The surface this nanobody covered was mostly a face of beta strands, bordered by a loop and part of a helix, on a protein annotated as a polyhydroxyalkanoic acid synthase from Methylobacterium. All structures and outcomes here were computed, and none was tested by experiment.

Target sequence: MPKHITLAIPHGLGAEEVRRRLDRQTDWALRRLEKENISVAMTDWSQGGRTFTARALGQDVSGNVVVADDSLWLEAKMPWTIGVFAPAIEAVAKHYAARLLAPGGVA

Starting nanobody: QVQLQESGGGLVQAGGSLRLSCVASGRTISGYPMVWFRQAPGKERKFVAAIKGGTIDYAESVKGRFTISRDNAKNTVHLQMNSLKPEDTAVYYCHSASDDLPVQYWGKGTQVTVSS

Predicted complex (target, then binder):
């Protein structure tokens, strides 16, 4: 059975600024991942949200990002084999989301 | 396919109460986060409350006044809104993540208007 992660992170930046930061980070990350032969597809923003899929070494991760004016929501589904590490993955995701949302932007 | 339908909105005077419902069809909601967002005219969507398993979270602005609950037998999530303020005026949306990720499920919204 796939493993699901839902992570909610409050912020005070407003939705437009968070979407802008995510766009910058996504462009950078996609270029890095393509160099590592990780296939990634993302949709445009719609209704404050965006979806993604990633595939490497036969493993799929899929999910979406919902940006509200006062919070950022990450929802992801991953294969059972990766899902045994879901708590660690959530901790890492929370850490990087906090850096993304920090005053002064992403370092 | 999951469909979400909100109901229970309406016009109420400040200090009053309303109970919103979000009925899901197509799949059981018991294993998935259910979230309420609200959107005032001309504003971006804001988080209100979420329930996932036994964990409940509220926006600070509604804590102590709003209560989220789930009725798994009826595949429904409720939002009890007490001590309503004009600032609570918005369209309230129900959202669910599901097995169909990355597909997003949103209801069409229910209008809540709080008059002073």
């Amino acid at each position: 059975m796939p493993k699901h992660i839902t992570l909610a992170i409050p912020h005070g930046l407003g939705a437009e600024e968070v979407r802008r930061r995510l766009d910058r980070q996504t462009d950078w990350a996609l270029r890095r991942l393509e160099k590592e032969n990780i296939s990634v597809a993302m949709t445009d923003w719609s209704q404050g949200g965006r979806t993604f899929t990633a595939r490497a070494l036969g493993q799929d991760v899929s999910g979406n990002v919902v940006v509200a004016d006062d919070s950022l929501w990450l929802e992801a589904k991953m294969p059972w084999t990766i899902g045994v590490f879901a708590p660690a993955i959530e901790a890492v995701a929370k850490h990087y989301a906090a850096r993304l949302l920090a005053p002064g932007g992403v370092a | 396919q999951v469909q979400l339908q909100e109901s229970g909105g309406g016009l109420v005077q400040a200090g009053g109460s309303l109970r919103l419902s979000c009925v899901a069809s197509g799949r059981t909601i018991s294993g998935y986060p259910m979230v309420w967002f609200r959107q005032a005219p001309g504003k971006e969507r804001k988080f209100v409350a979420a329930i996932k398993g036994g964990t409940i979270d509220y926006a600070e602005s509604v804590k102590g006044r709003f209560t989220i609950s789930r009725d798994n037998a009826k595949n429904t999530v409720h939002l009890q809104m007490n001590s309503l303020k004009p600032e609570d005026t918005a369209v309230y949306y129900c959202h669910s993540a599901s097995d169909d990720l990355p597909v997003q499920y949103w209801g069409k919204g229910t209008q809540v208007t709080v008059s002073s």

Numbering runs sequentially along each chain and follows no antibody scheme. In the starting model, the binder's CDR3 loop lay over target Thr51, Ser62 to Asn64 and Glu75 to Lys77. CDR1 reached target His4 and Thr6, while framework residues covered Val66 to Trp73. Each variant changed only the binder, and was built on and compared with the current lead, the best design up to that point.

The Leu101Phe variant showed much better predicted binding. Leu101, in CDR3, had rested against target Gly63 and Glu75 to Lys77, with a backbone hydrogen bond to Ser62. The phenylalanine held no consistent contact, although binder Phe47 and Asp57 now reached target Ala8. The binder may have settled differently, but the contacts did not explain so large a gain. This became the current lead.

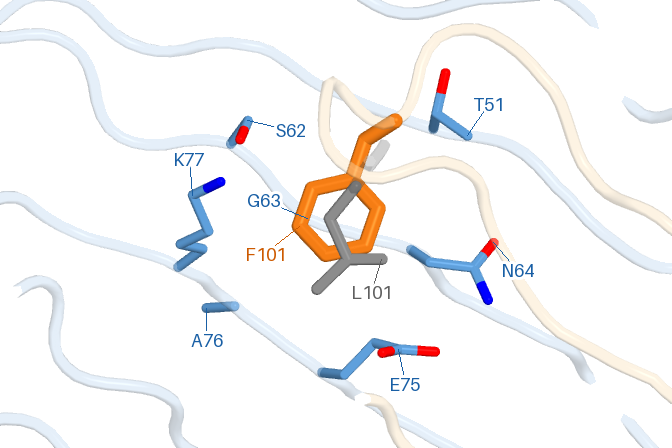
Leu101Phe near target Ser62, Gly63 and Glu75 to Lys77, with the old side chain gray, the new one orange and target residues blue. Only one of the repeated predictions is pictured each time, with dashes for its possible hydrogen bonds; only those that persist from model to model count as bonds in the text.

The Gln104Leu variant showed sharply reduced binding in the prediction. This CDR3 glutamine had hydrogen-bonded to target Asn64 and the backbone of Val65. Leucine's side chain cannot make such bonds, which may have mattered in this design, and no reliable bound arrangement emerged.

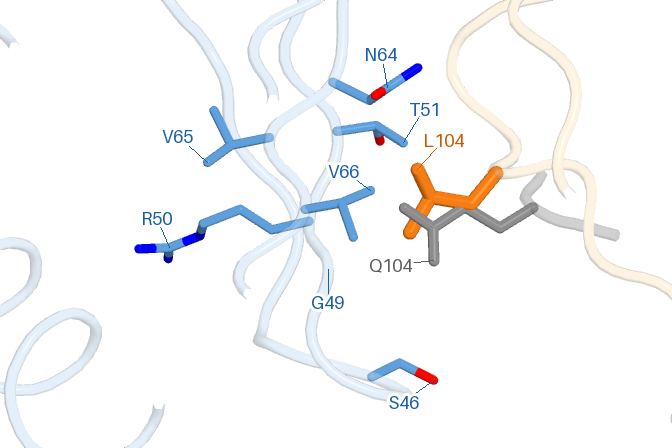
Gln104Leu beside target Gly49, Asn64 and Val65.

Under Ala50Met and Phe101Trp together, computed affinity fell steeply. Ala50, in CDR2, had sat against target Trp73, where a longer side chain might not fit. Position 101 grew too, and with no dependable model of the complex, neither change could be singled out.

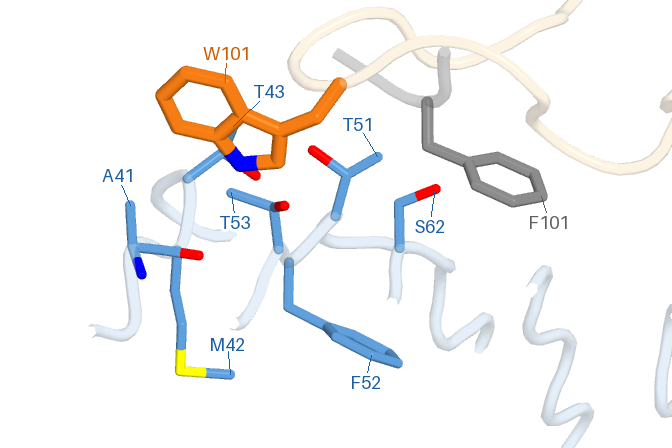
Phe101Trp, from the pair with Ala50Met, near target Thr51, Thr53 and Ser62.

For Phe101Asn, the predicted outcome was a large loss of affinity. The binder had no convincing placement. Although the phenylalanine had lacked a stable partner, its size or hydrophobicity apparently supplied something a small polar amide could not.

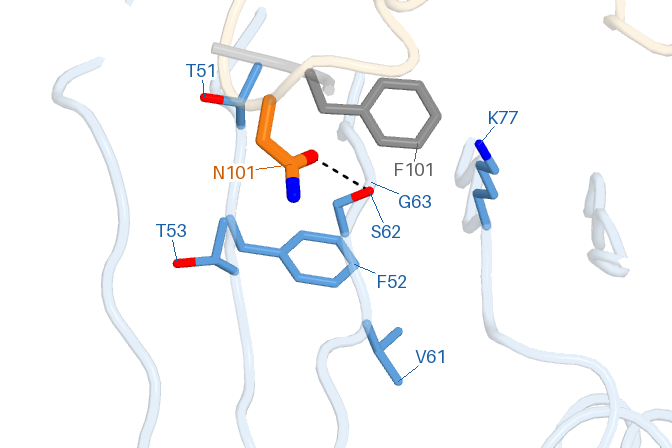
Phe101Asn near target Ser62, Gly63 and Lys77.

Gly31Leu with Pro33Tyr rendered the modelled binder far less sticky toward the target. In CDR1, Gly31 had grazed target His4, and Pro33 had nestled against Thr6, Trp73 and Glu75. Both changes added bulk and altered backbone flexibility, so either could explain why the complex became uncertain.

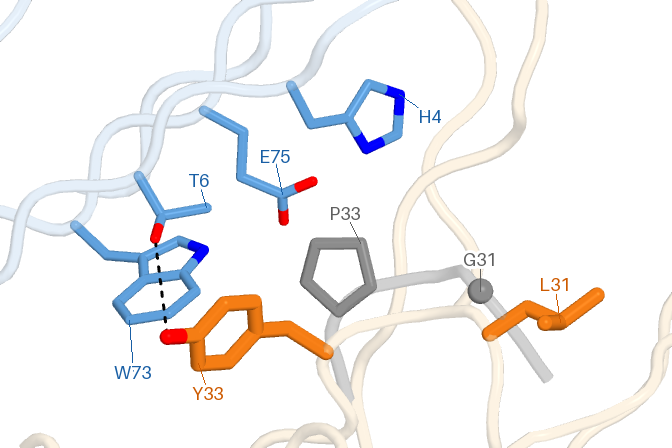
Gly31Leu and Pro33Tyr by target His4, Thr6, Trp73 and Glu75.

With Asp99Gln, the binder was expected to bind much worse. Asp99, in CDR3, had formed a salt bridge with target Lys77. The neutral glutamine gave no trustworthy complex, suggesting that the charge helped hold the loop in place.

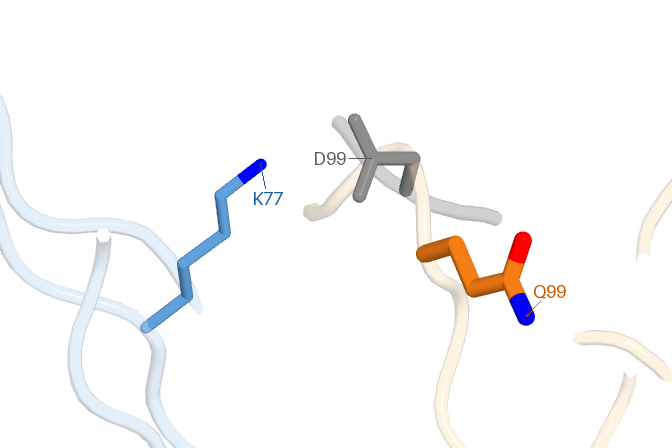
Asp99Gln next to target Lys77.

The variant combining Asp100Ser and Gln104Asn showed far poorer predicted binding. Asp100 had no lasting target contact, whereas Gln104 bonded to target Asn64 and Val65. Asparagine keeps the amide but may have been too short to reach them. The binder's position was unresolved, and the serine could also have contributed.

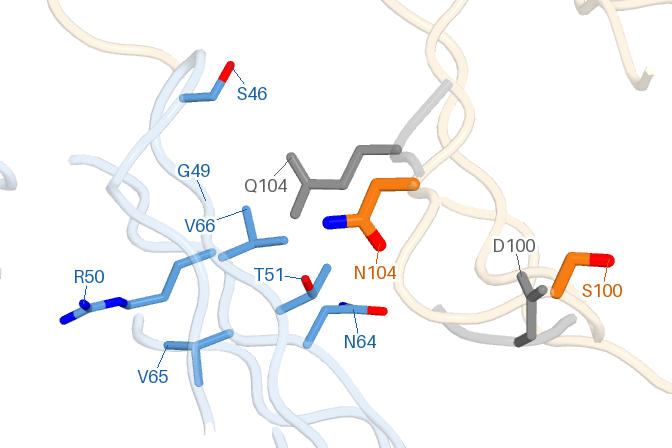
Asp100Ser and Gln104Asn, with target Gly49, Asn64 and Val65.

The Asp57Glu and Pro102Val variant showed essentially unchanged binding in the calculation. In CDR2, glutamate leaned on target Ala8 as aspartate had. In CDR3, valine brushed target Thr43 as well as the Thr51 that proline had skimmed. Binder Phe101 gained target His4 and Ala76, while Phe47 lost Ser71. The pair was not kept.

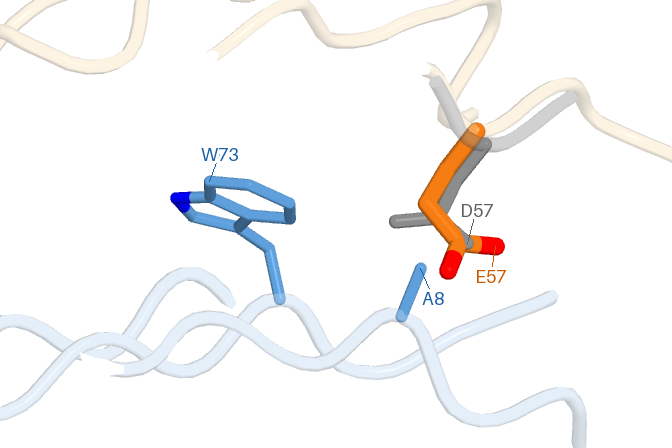
Asp57Glu, from the pair with Pro102Val, near target Ala8 and Trp73.

Under Pro33Thr and Asp57Arg, predicted affinity dropped a long way. The pair removed the proline ring from target Thr6, Trp73 and Glu75 and reversed a charge beside Ala8. No credible complex remained to show which mattered more.

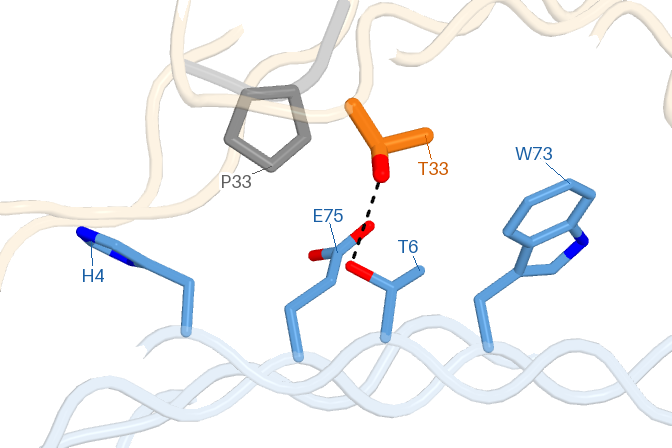
Pro33Thr, from the pair with Asp57Arg, facing target Thr6, Trp73 and Glu75.

For Ala97Ser, the prediction was no real change in affinity. This CDR3 residue kept its contact with target Asn64 and added a hydrogen bond to Glu75. A new bond often only replaces one to water, which may be why the current lead stood.

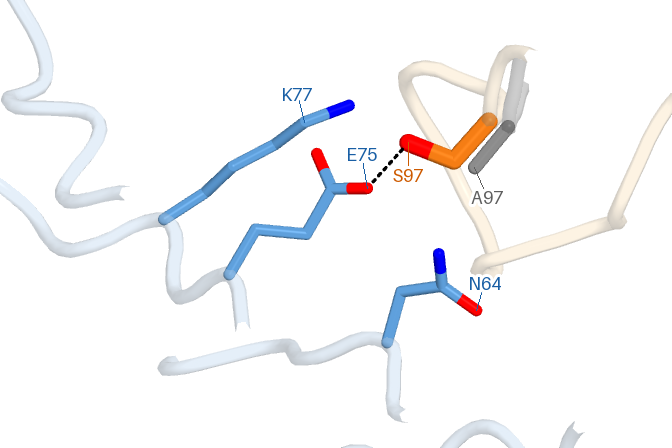
Ala97Ser near target Asn64, Glu75 and Lys77.

Ala97Glu made the binder much less sticky in the model, leaving no well-defined complex. Where alanine had touched target Asn64 and serine had fitted, glutamate probably brought too much bulk, or a negative charge too near target Glu75.

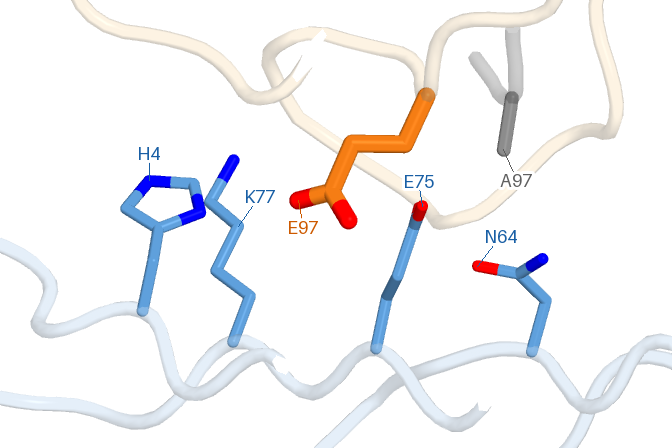
Ala97Glu among target His4, Asn64, Glu75 and Lys77.

Given Pro102Thr, the binder was expected to bind better. Proline had only skimmed target Thr51, and threonine lightly touched Thr43 and Thr51, while binder Phe101 gained target His4 and Ala76. Freeing the loop may have helped seat the ring. However, the valine-containing variant had gained the same contacts without benefit, so they were not a full explanation. This became the current lead.

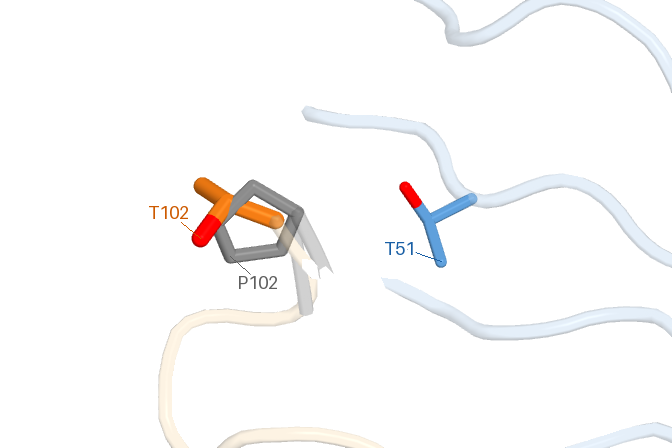
Pro102Thr beside target Thr51.

The variant carrying Lys52Asp and Gln104Leu showed better predicted binding. In CDR2, Lys52 had lain against target His4 and Thr6 and bonded to the His4 backbone; the shorter aspartate hydrogen-bonded to both residues. Leu104 gave up glutamine's bond to target Asn64 but still packed against Gly49, Thr51 and Asn64. Binder Asp100 and Phe101 gained backbone hydrogen bonds to target Ser62 and Asn64, respectively, while His95 lost its hold on Asn64 and Val66.

The same leucine had fared badly before, so its effect seemed to depend on its surroundings, which now included Thr102 and Asp52. Neither new change could be credited alone, and both entered the current lead.

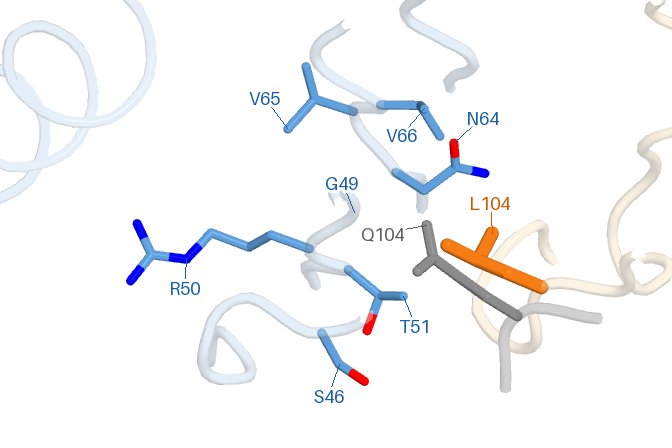
Gln104Leu, from the pair with Lys52Asp, against target Gly49, Thr51 and Asn64.

The Gly31Ala variant showed about the same computed binding. Glycine had scarcely reached target His4, and alanine made no persistent contact, as would suit a position at the rim of the interface. Glycine stayed.

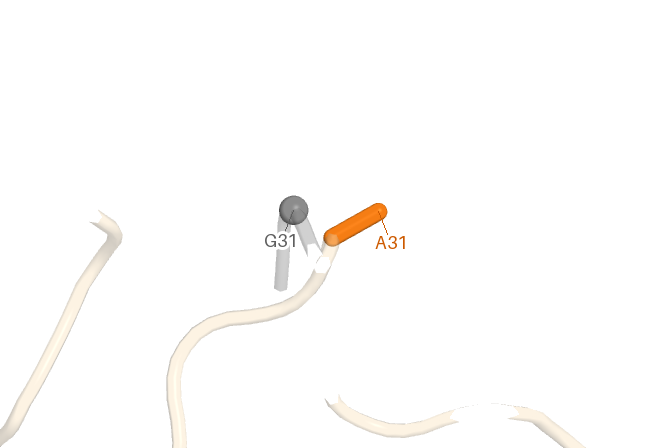
Gly31Ala, with no target residue near enough to draw.

Under Pro33Tyr alone, modelled affinity moved far downward. Tyrosine kept proline's contacts with target Thr6 and Glu75 and added Trp73, but binder Asp52 lost target His4 and Phe47 lost Ala8. The larger ring seemed to pry its neighbors off the target.

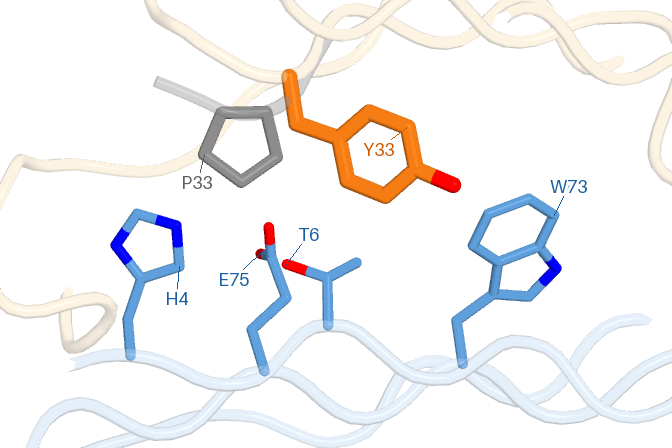
Pro33Tyr against target His4, Thr6, Trp73 and Glu75.

For Pro33Arg, the predicted outcome was a loss of affinity. Arginine kept proline's partners, reached target Trp73 and formed a salt bridge with Glu75. Yet binder Val35 and Ala50 came off Trp73, and Phe47 off Ala8. The disturbed packing apparently outweighed the charge pair.

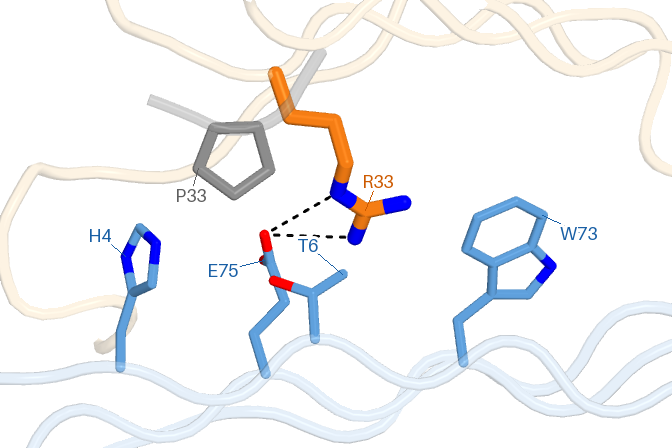
Pro33Arg with target Thr6, Trp73 and Glu75.

Asp57Thr left the binder about as sticky as before in the prediction. Threonine only brushed target Ala8, where aspartate had packed, so neither that contact nor the negative charge appeared essential. The change was not carried forward.

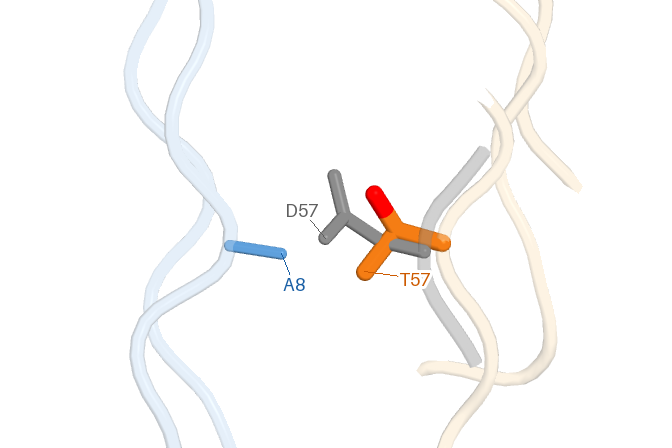
Asp57Thr next to target Ala8.

With Phe101Trp alone, the binder was expected to bind worse. In the current lead, phenylalanine lay among target His4, Gly63, Glu75, Ala76 and Lys77. Tryptophan kept the backbone bond to Asn64 but traded Ala76 for Thr6, suggesting that the bigger ring sat less snugly.

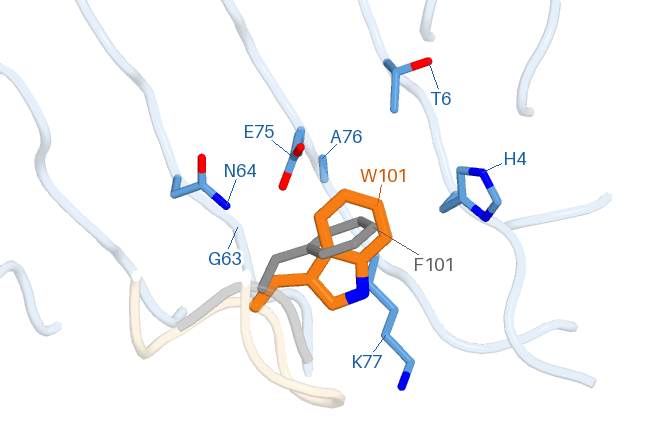
Phe101Trp among target His4, Thr6, Gly63 and Glu75 to Lys77.

The Phe101Val variant showed far poorer predicted binding, with no reliable placement on the target. Valine is hydrophobic but short, and probably could not span the patch from target His4 to Gly63 and Lys77 that phenylalanine covered.

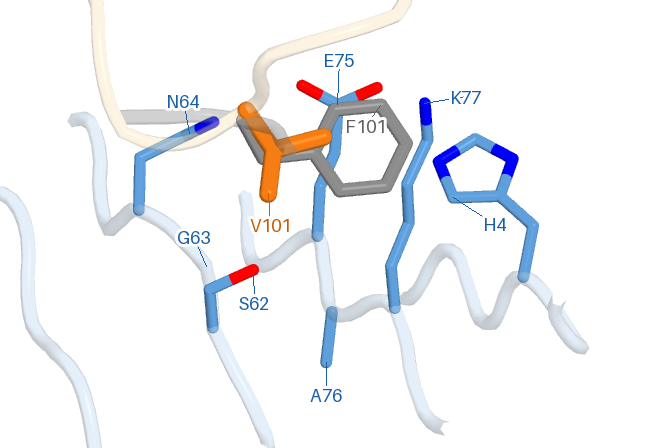
Phe101Val near target His4, Gly63 and Glu75 to Lys77.

The best design overall carried Lys52Asp, Leu101Phe, Pro102Thr and Gln104Leu. It was predicted to bind far better than the starting nanobody, with a confidently modelled interface.

Final nanobody: QVQLQESGGGLVQAGGSLRLSCVASGRTISGYPMVWFRQAPGKERKFVAAIDGGTIDYAESVKGRFTISRDNAKNTVHLQMNSLKPEDTAVYYCHSASDDFTVLYWGKGTQVTVSS

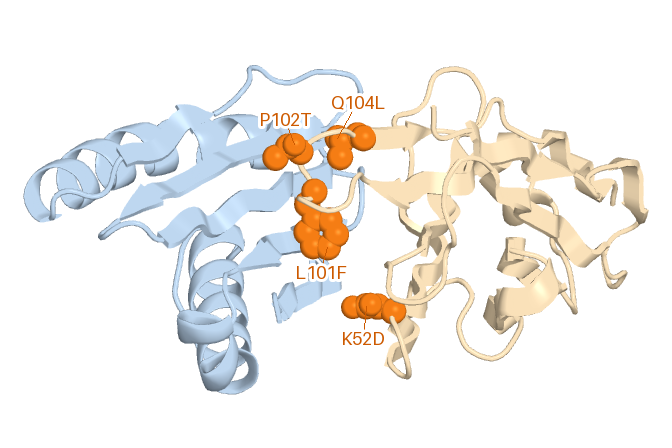
The final complex, with the target pale blue, the binder pale orange and the side chains that differ from the start as orange spheres.

The predictions favored a binder that fitted closely against this target's strands. At binder position 101, phenylalanine suited the patch around target Gly63 and Glu75 to Lys77 better than leucine, tryptophan, valine or asparagine. They also favored threonine over proline at 102, aspartate at 99 near target Lys77, compact proline at 33, and a small, uncharged residue at 97. Aspartate at 52, bonding to target His4 and Thr6, and leucine at 104, over Gly49, Thr51 and Asn64, were supported only as a pair alongside Thr102. Positions 31 and 57 tolerated modest changes.

The framework carried the rest of the modelled interface, though it was never varied. Binder Val35 and Phe47 joined CDR2's Ala50 against target Trp73, Phe37 and Trp106 covered Val66, and Glu44 paired with Arg19. The predictions argued against bulk at 33, glutamate at 97 and neutralizing 99, and against adding a salt bridge at the cost of the packing around it.